The target is an anti-sigma factor antagonist from an unclassified Candidatus Omnitrophota bacterium, possibly just one domain of the protein.

Target sequence: MEAKLFEQDGVTILQVTGEINISTSPDLRKVFEKNAGKKLVVDLAKVNYIDSSGLATLVEMLKKMKSQGGSLGLAGMSEKVKSLFEITKLDKLFLVYNTQAEAVSRAK

Starting minibinder: NNFFKSEGEEEEESEEERREMLEVIREIIEIVRKNIKELRKSGKNKKKLKLLERFLRGFEKDEKELQQ

Here is the predicted structure of the unmutated complex.
């Protein structure tokens, strides 16, 4: 898993490449903790797989971000990943955007 | 009296993280079980049902490990 962090128009973007799973969760936690209290959007456009542990990590981080005054949105999901969030109904917990650009415009 | 607060703080954070994750996973399990029940009743999309059942087993495994 690779992750790139940058800011655009007051929104912090975390672009993730690869899989989100149990082995990558500690690295994701560290990034979220360093950016707690911010408006954070996770760009999933280059993520091709998420397992149960990965989903749970994203939900946990959402709750932590909100508790510290921040927010966590999801952008750019592939149809496969989007279907997974929809099937589990976990998409209802997040702010979901079609693209990174939409997320930046609306998360402000 | 004065002691190893940094060690105690790391252990408390790890235990707090465990409890928080356990709570999250239990919430997810409840949501997923309701969805499985609905999909079984409808009889629709058996492929989605099998995928969802696989994820439930993953969440349940994680729950069991965190309860210890």
């Amino acid at each position: 898993m690779e992750a790139k962090l940058f800011e655009q128009d007051g929104v912090t973007i975390l672009q993730v490449t690869g899989e989100i799973n149990i082995s990558t969760s500690p690295d994701l936690r560290k990034v979220f903790e360093k950016n707690a209290g911010k408006k954070l959007v996770v760009d999933l456009a280059k993520v091709n797989y998420i397992d149960s542990s990965g989903l749970a990590t994203l939900v946990e981080m959402l709750k932590k971000m909100k508790s510290q005054g921040g927010s966590l949105g999801l952008a750019g999901m592939s149809e496969k990943v989007k279907s997974l969030f929809e099937i589990t109904k976990l998409d209802k917990l997040f702010l979901v955007y079609n693209t990174q650009a939409e997320a930046v415009s609306r998360a402000k | 009296n004065n002691f190893f607060k940094s060690e105690g703080e790391e252990e408390e954070e790890s235990e707090e993280e465990r409890r928080e994750m356990l709570e999250v996973i239990r919430e997810i399990i409840e949501i997923v079980r309701k969805n499985i029940k609905e999909l079984r009743k409808s009889g629709k999309n058996k492929k989605k049902l099998k995928l969802l059942e696989r994820f439930l087993r993953g969440f349940e495994k994680d729950e069991k490990e965190l309860q210890q």

All structures and effects on binding here are computed, and none has been tested by experiment.

## Candidate 1: I25→V/G58→I

Binder I25, on helix 1, grazes target A56, and G58, on helix 2, grazes target S52. For I25→V/G58→I, the model expects binding to fall sharply. It finds no reliable pose. Isoleucine may be too bulky for the space glycine occupies, but the swaps are not separated. The starting design remains the running best.

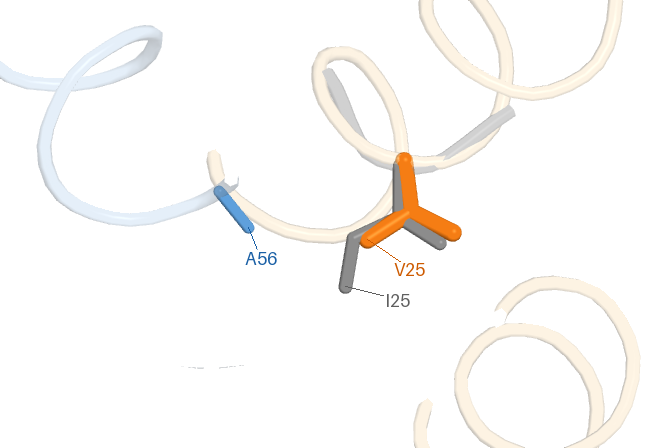
I25→V near target A56, with the old side chain gray, the new one orange and target residues blue. Only one of the repeated predictions is pictured each time, with dashes for its possible hydrogen bonds; the text goes by what most predictions agree on, which may be fewer bonds.

## Candidate 2: E20→H/F55→L

Binder E20 forms a salt bridge with target K64 but sits near the like charge of E60. Binder F55 rests on target I50, D51, S52, L55 and L84. The predicted effect of E20→H/F55→L is favorable for binding.

H20 hydrogen-bonds to target E60 and lies against E60 and K64. The smaller leucine touches the target lightly, while binder I25 and L51 settle onto target A56 and I87. Relieved repulsion or a closer fit could explain the gain. Both swaps enter the running best.

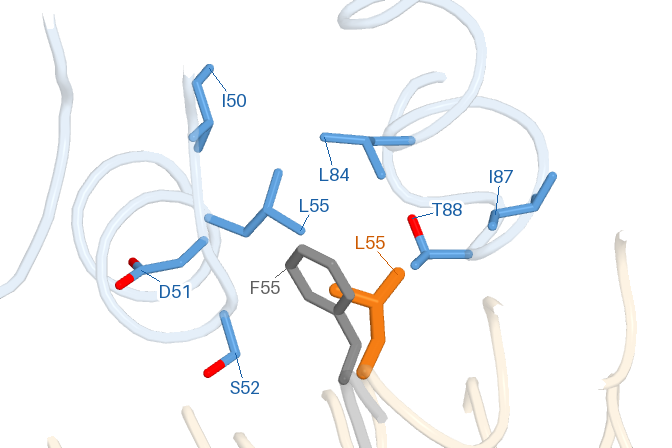
F55→L with target I50, D51, S52, L55, L84, I87 and T88.

## Candidate 3: E27→Q/I28→M/L51→M

Binder E27 pairs with target K63, I28 sits on target A56, V59 and L90, and L51 covers target L84 and I87. By the model's reckoning, this variant is a much weaker binder than the running best.

M51 keeps its partners, but Q27 loses the salt bridge and M28 shifts toward target T88, leaving A56 and V59. Either loss could matter, and none of the swaps is kept.

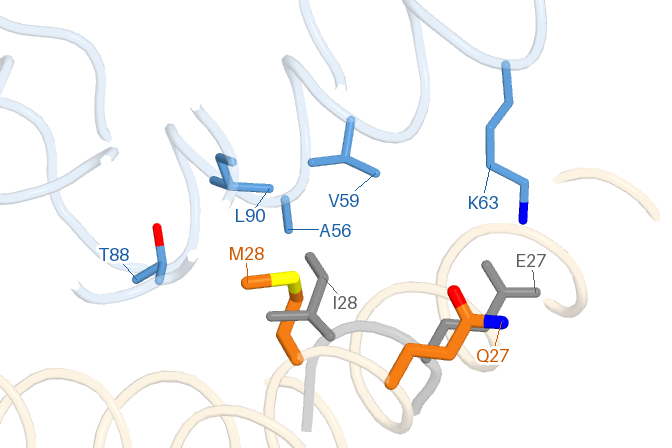
I28→M and E27→Q with target A56, V59, K63, T88 and L90.

## Candidate 4: E27→R

Here the only change is to binder E27, the salt-bridge partner of target K63. Our model estimates that E27→R greatly diminishes binding. Arginine hardly reaches K63, and replacing an attractive charge with a like one is the probable cause. E27 stays.

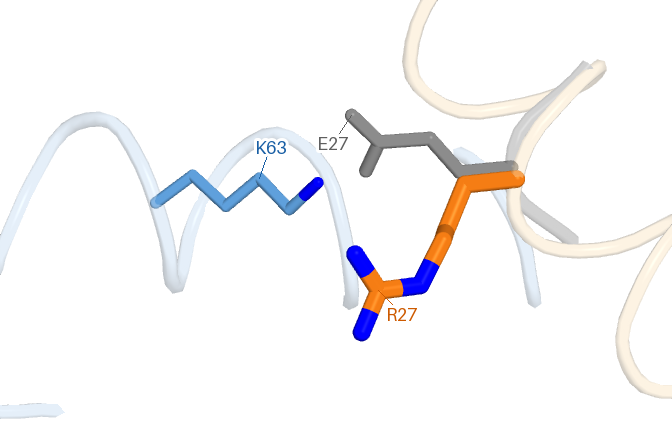
E27→R beside target K63.

## Candidate 5: E23→S/N35→S/L39→Y

On helix 1, binder N35 hydrogen-bonds to the backbone of target I87 and leans on K89, while E23 and L39 have no lasting target contact. Per the prediction, E23→S/N35→S/L39→Y appears to boost binding.

S35 keeps asparagine's contacts, S23 makes none, and Y39 reaches target I87. Binder I31 also gains target L90 and L93. Wider hydrophobic coverage is a plausible reason, though no single swap can take the credit. All three join the running best.

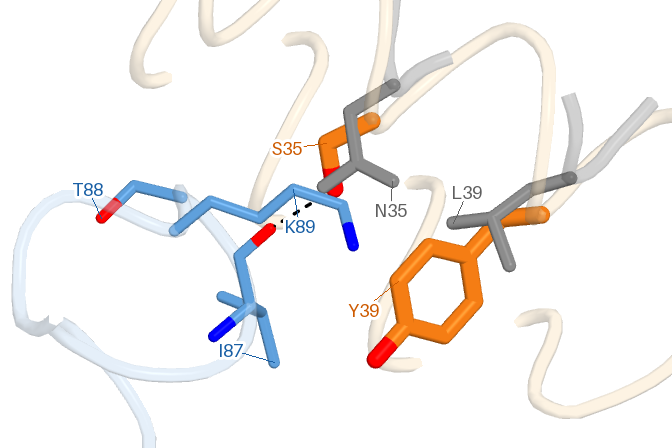
N35→S and L39→Y with target I87, T88 and K89.

## Candidate 6: V24→N/E27→Q/I31→W

Binder V24 lies on target V59 and E60, E27 pairs with target K63, and I31 meets target K89, L90 and L93. For these swaps, the model expects binding to drop steeply. The complex cannot be placed with confidence. A polar group against V59, a missing charge and a bulky ring are all possible causes, and the swaps are discarded.

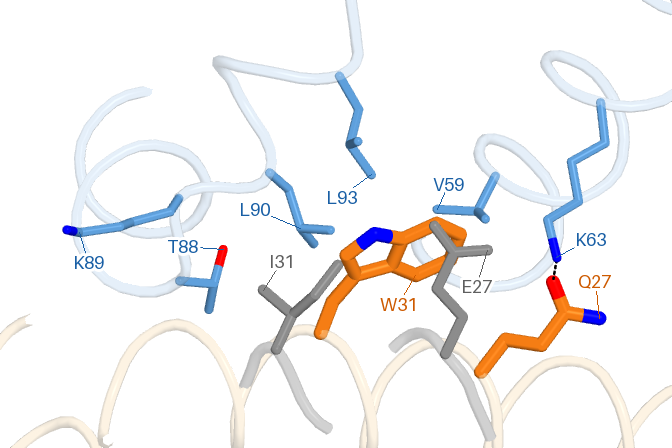
I31→W and E27→Q with target V59, K63, T88, K89, L90 and L93.

## Candidate 7: I31→L/L55→Q

Binder I31 rests against target K89, L90 and L93, and binder L55 against target S52. The computed effect of I31→L/L55→Q is unfavorable for binding.

L31 only brushes its neighbors, Q55 turns to target L84, and binder L51 loses that same residue. A polar amide probably suits this leucine surface poorly, although looser packing at 31 may contribute. The running best is unchanged.

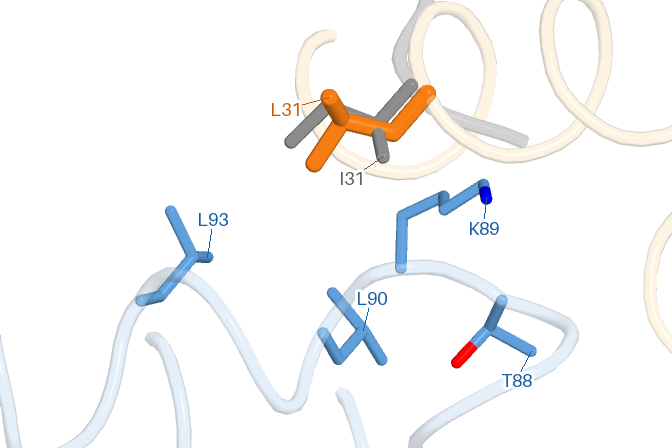
I31→L with target T88, K89, L90 and L93.

## Candidate 8: V32→A

Binder V32 sits against target T88. By the model's reckoning, the V32→A variant binds far more weakly than the running best.

Alanine falls short of T88. Binder I31 also loses target L90 and L93, and binder S35 loses its backbone hydrogen bond, which suggests that valine seats this whole stretch of helix 1. V32 is retained.

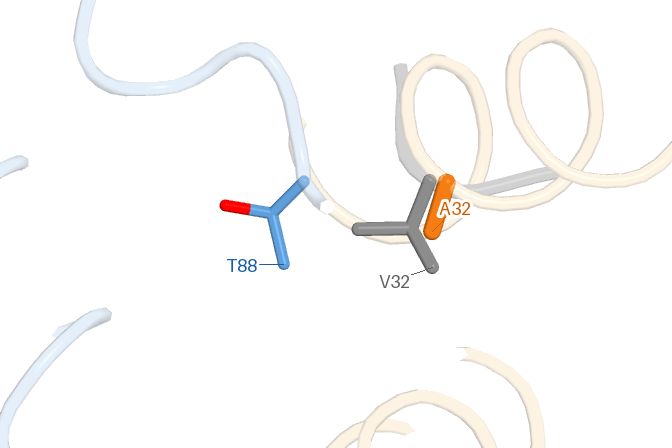
V32→A beside target T88.

## Candidate 9: H20→R/F59→V

Binder H20 lies against target E60 and K64, and F59 covers target S52 and L55. Our model estimates that H20→R/F59→V weakens binding considerably.

R20 brings a positive charge close to target K64, and the valine at 59 keeps S52 but misses target L55. Repulsion and lost hydrophobic contact may both count. Neither swap is carried forward.

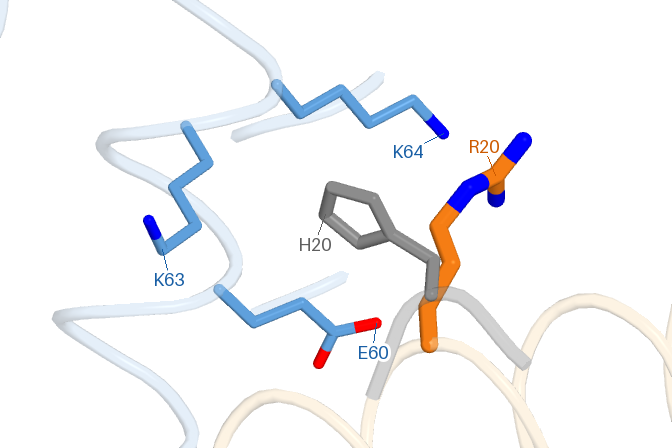
H20→R with target E60, K63 and K64.

## Candidate 10: L55→S

Binder L55, on helix 2, contacts target S52. Per the prediction, L55→S appears to compromise binding severely, and no convincing pose emerges. Together with the glutamine variant, this suggests that the position needs a sizable nonpolar side chain, perhaps to support the binder's own helices as well. Leucine stays.

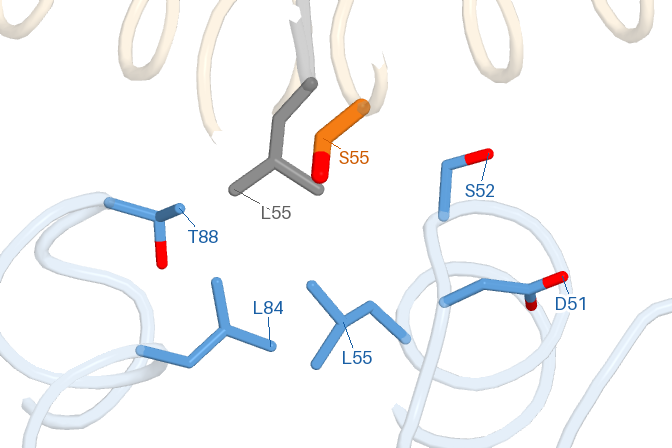
Binder L55→S with target D51, S52, L55, L84 and T88.

## Candidate 11: I31→L/Y39→F

Binder I31 touches target K89, L90 and L93, and Y39 lies on target I87. For I31→L/Y39→F, the model expects binding to hold about steady.

F39 still covers I87, so the tyrosine hydroxyl seems dispensable. L31 skims target T88 and L90 at little apparent cost, which points toward L55→Q as the likelier problem in candidate 7. The running best keeps I31 and Y39.

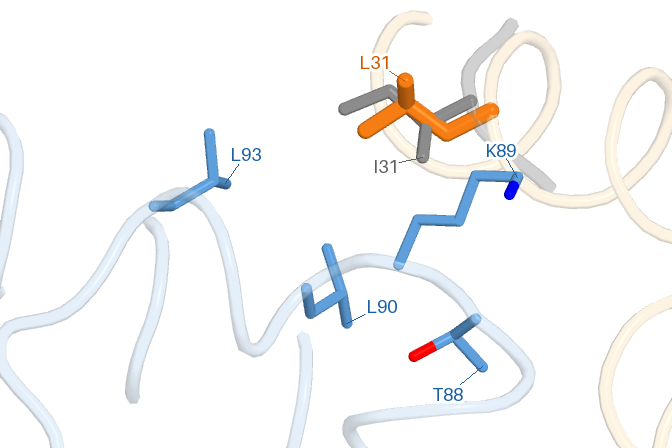
I31→L with target T88, K89, L90 and L93.

## Candidate 12: I28→L/S35→W/K48→E

Binder I28 rests on target A56, V59 and L90. S35 bonds to the backbone of target I87 and touches K89, and binder K48 lies along I87. The predicted effect is strongly unfavorable for binding.

The model settles on no dependable pose. Tryptophan may not fit where serine approaches the target backbone, but the other swaps could share the blame. All are dropped.

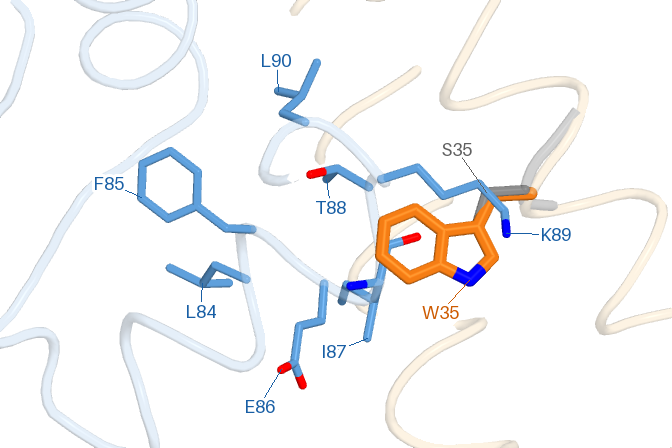
S35→W, laid onto the earlier design's pose, with target L84 through L90.

## Candidate 13: E38→M

Binder E38, on helix 1, forms a salt bridge with target K89. By the model's reckoning, the E38→M variant is a far weaker binder than the running best.

Methionine finds no stable partner, binder S35 slips off K89, and binder I31 leaves target L93. The charge pair probably holds this end of the helix to the target's loop, and E38 is kept.

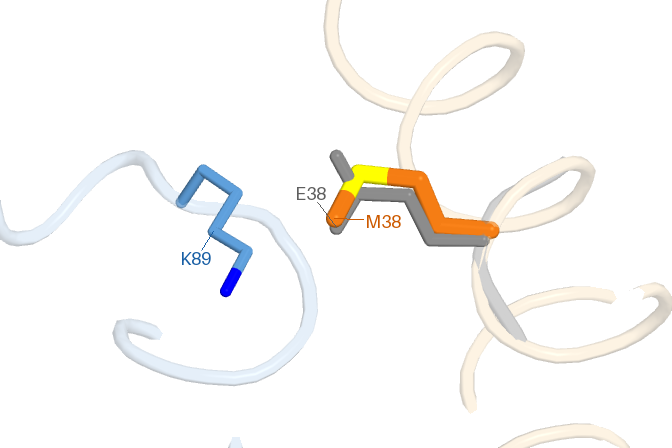
E38→M beside target K89.

## Candidate 14: D62→M

Binder D62, late in helix 2, hydrogen-bonds to target S53. Our model estimates that D62→M boosts binding.

Methionine lies across target S53 and A56, and binder L55 trades its packing on target S52 for a backbone hydrogen bond to it. These small, uncharged target residues likely suit a flexible nonpolar chain better than a carboxylate, which is costly to strip of water. M62 enters the running best.

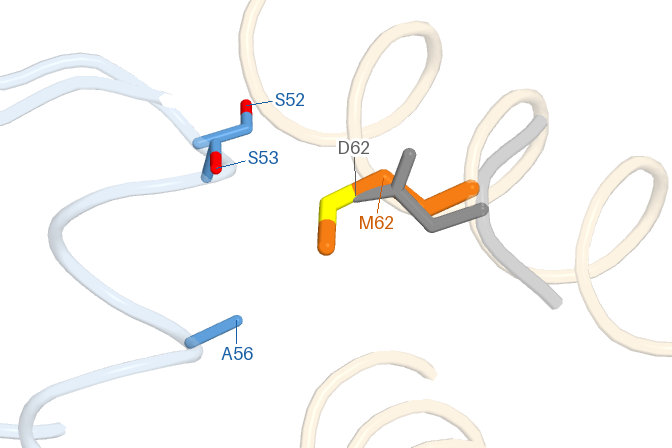
D62→M with target S52, S53 and A56.

## Candidate 15: E17→K/E65→K

Binder E17 sits near the like charge of target E33, and E65 has no regular target contact. Per the prediction, E17→K/E65→K appears to be roughly neutral.

K17 only grazes target E33 and K64, and K65 stays clear. The repulsion at 17 may be too exposed to water to matter much. Neither swap is adopted.

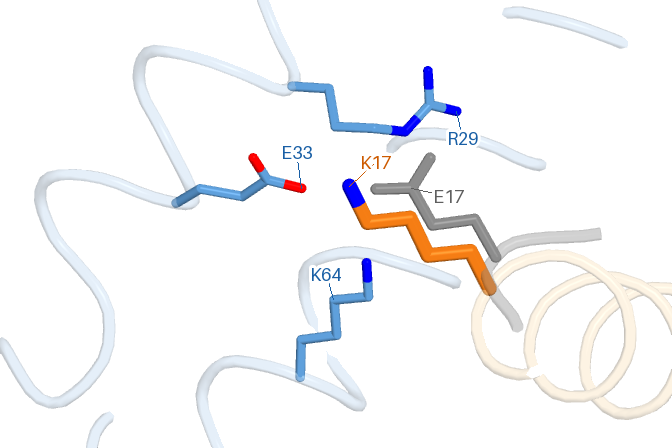
E17→K with target R29, E33 and K64.

## Candidate 16: L51→A/F59→L

On helix 2, binder L51 covers target L84 and I87, and F59 covers target S52 and L55. For L51→A/F59→L, the model expects binding to fall a long way.

A51 scarcely reaches I87, and leucine at 59, like valine earlier, misses target L55. Binder Y39 and M62 also lose target I87 and A56, respectively. Shrinking both side chains probably leaves the interface underfilled, so the running best stands.

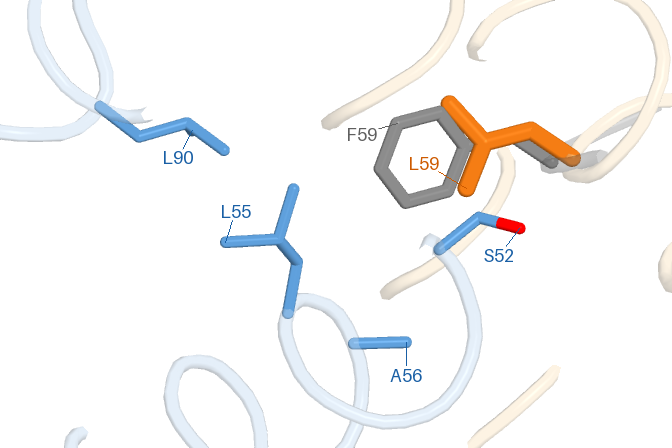
F59→L with target S52, L55, A56 and L90.

## Candidate 17: K50→R

Binder K50, on helix 2, makes no persistent contact with the target. The predicted effect of K50→R is essentially neutral for binding. Arginine keeps the charge and also stays off the target, which likely explains the result. K50 remains.

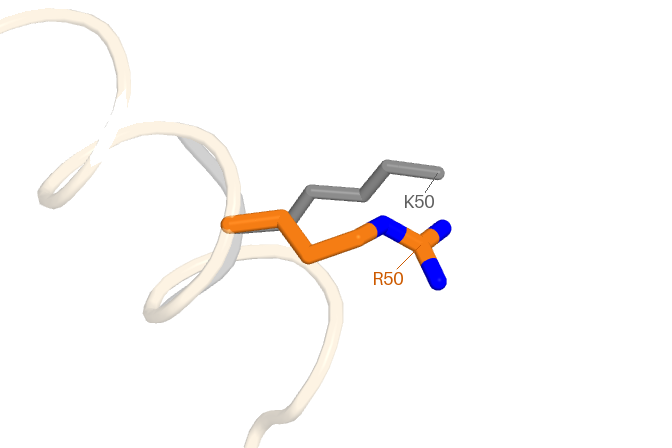
K50→R, with no target residue close enough to draw.

## Candidate 18: K5→L/K47→R

Neither binder K5, on helix 1, nor K47, on helix 2, has a sustained target contact. By the model's reckoning, this variant is about as good a binder as the running best. The new side chains also miss the target, presumably leaving the interface as it was, and they are not kept.

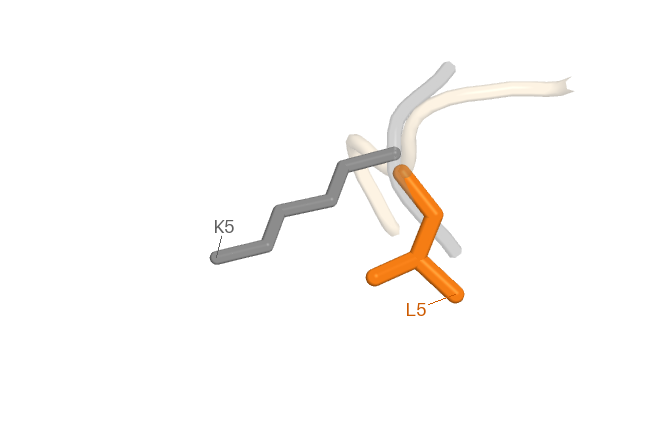
K5→L, with no target residue close enough to draw.

## What the predictions favor

The best design overall is candidate 14, carrying E20→H/E23→S/N35→S/L39→Y/F55→L/D62→M. It is predicted to bind far better than the start, with a confidently modeled interface.

Final sequence: NNFFKSEGEEEEESEEERRHMLSVIREIIEIVRKSIKEYRKSGKNKKKLKLLERLLRGFEKMEKELQQ

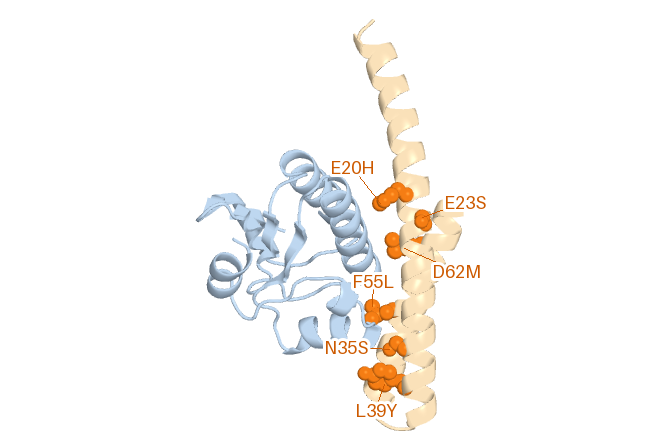
The final complex, with the target pale blue, the binder pale orange and side chains that differ from the start as orange spheres.

The predictions favor a well-filled nonpolar face across both binder helices. On helix 1, M21, V24, I28, I31 and V32 cover target A56, V59, T88 and L90. Binder Y39, L51 and L52 gather around target I87, while binder L55, F59 and M62 cover target S52, S53, L55 and A56. Single swaps support valine over alanine at 32, leucine over serine at 55 and methionine over aspartate at 62. Combined swaps hint at keeping isoleucine at 28, leucine at 51 and phenylalanine at 59, with some freedom for leucine at 31 and phenylalanine at 39.

Around that face, the model favors acidic residues at binder 27 and 38, opposite target K63 and K89. Position 35 seems to suit a small hydrogen-bond donor for the backbone of target I87, and histidine at 20 sits acceptably between target E60 and K64.

The changes to avoid, by these predictions, are breaking either salt bridge and making the central hydrophobic residues much smaller or polar. Added bulk at binder 35 or 58, tryptophan at 31 and arginine at 20 are also suspect, though each is tried only alongside other swaps. The swaps tried at binder 5, 17, 47, 50 and 65 make little predicted difference.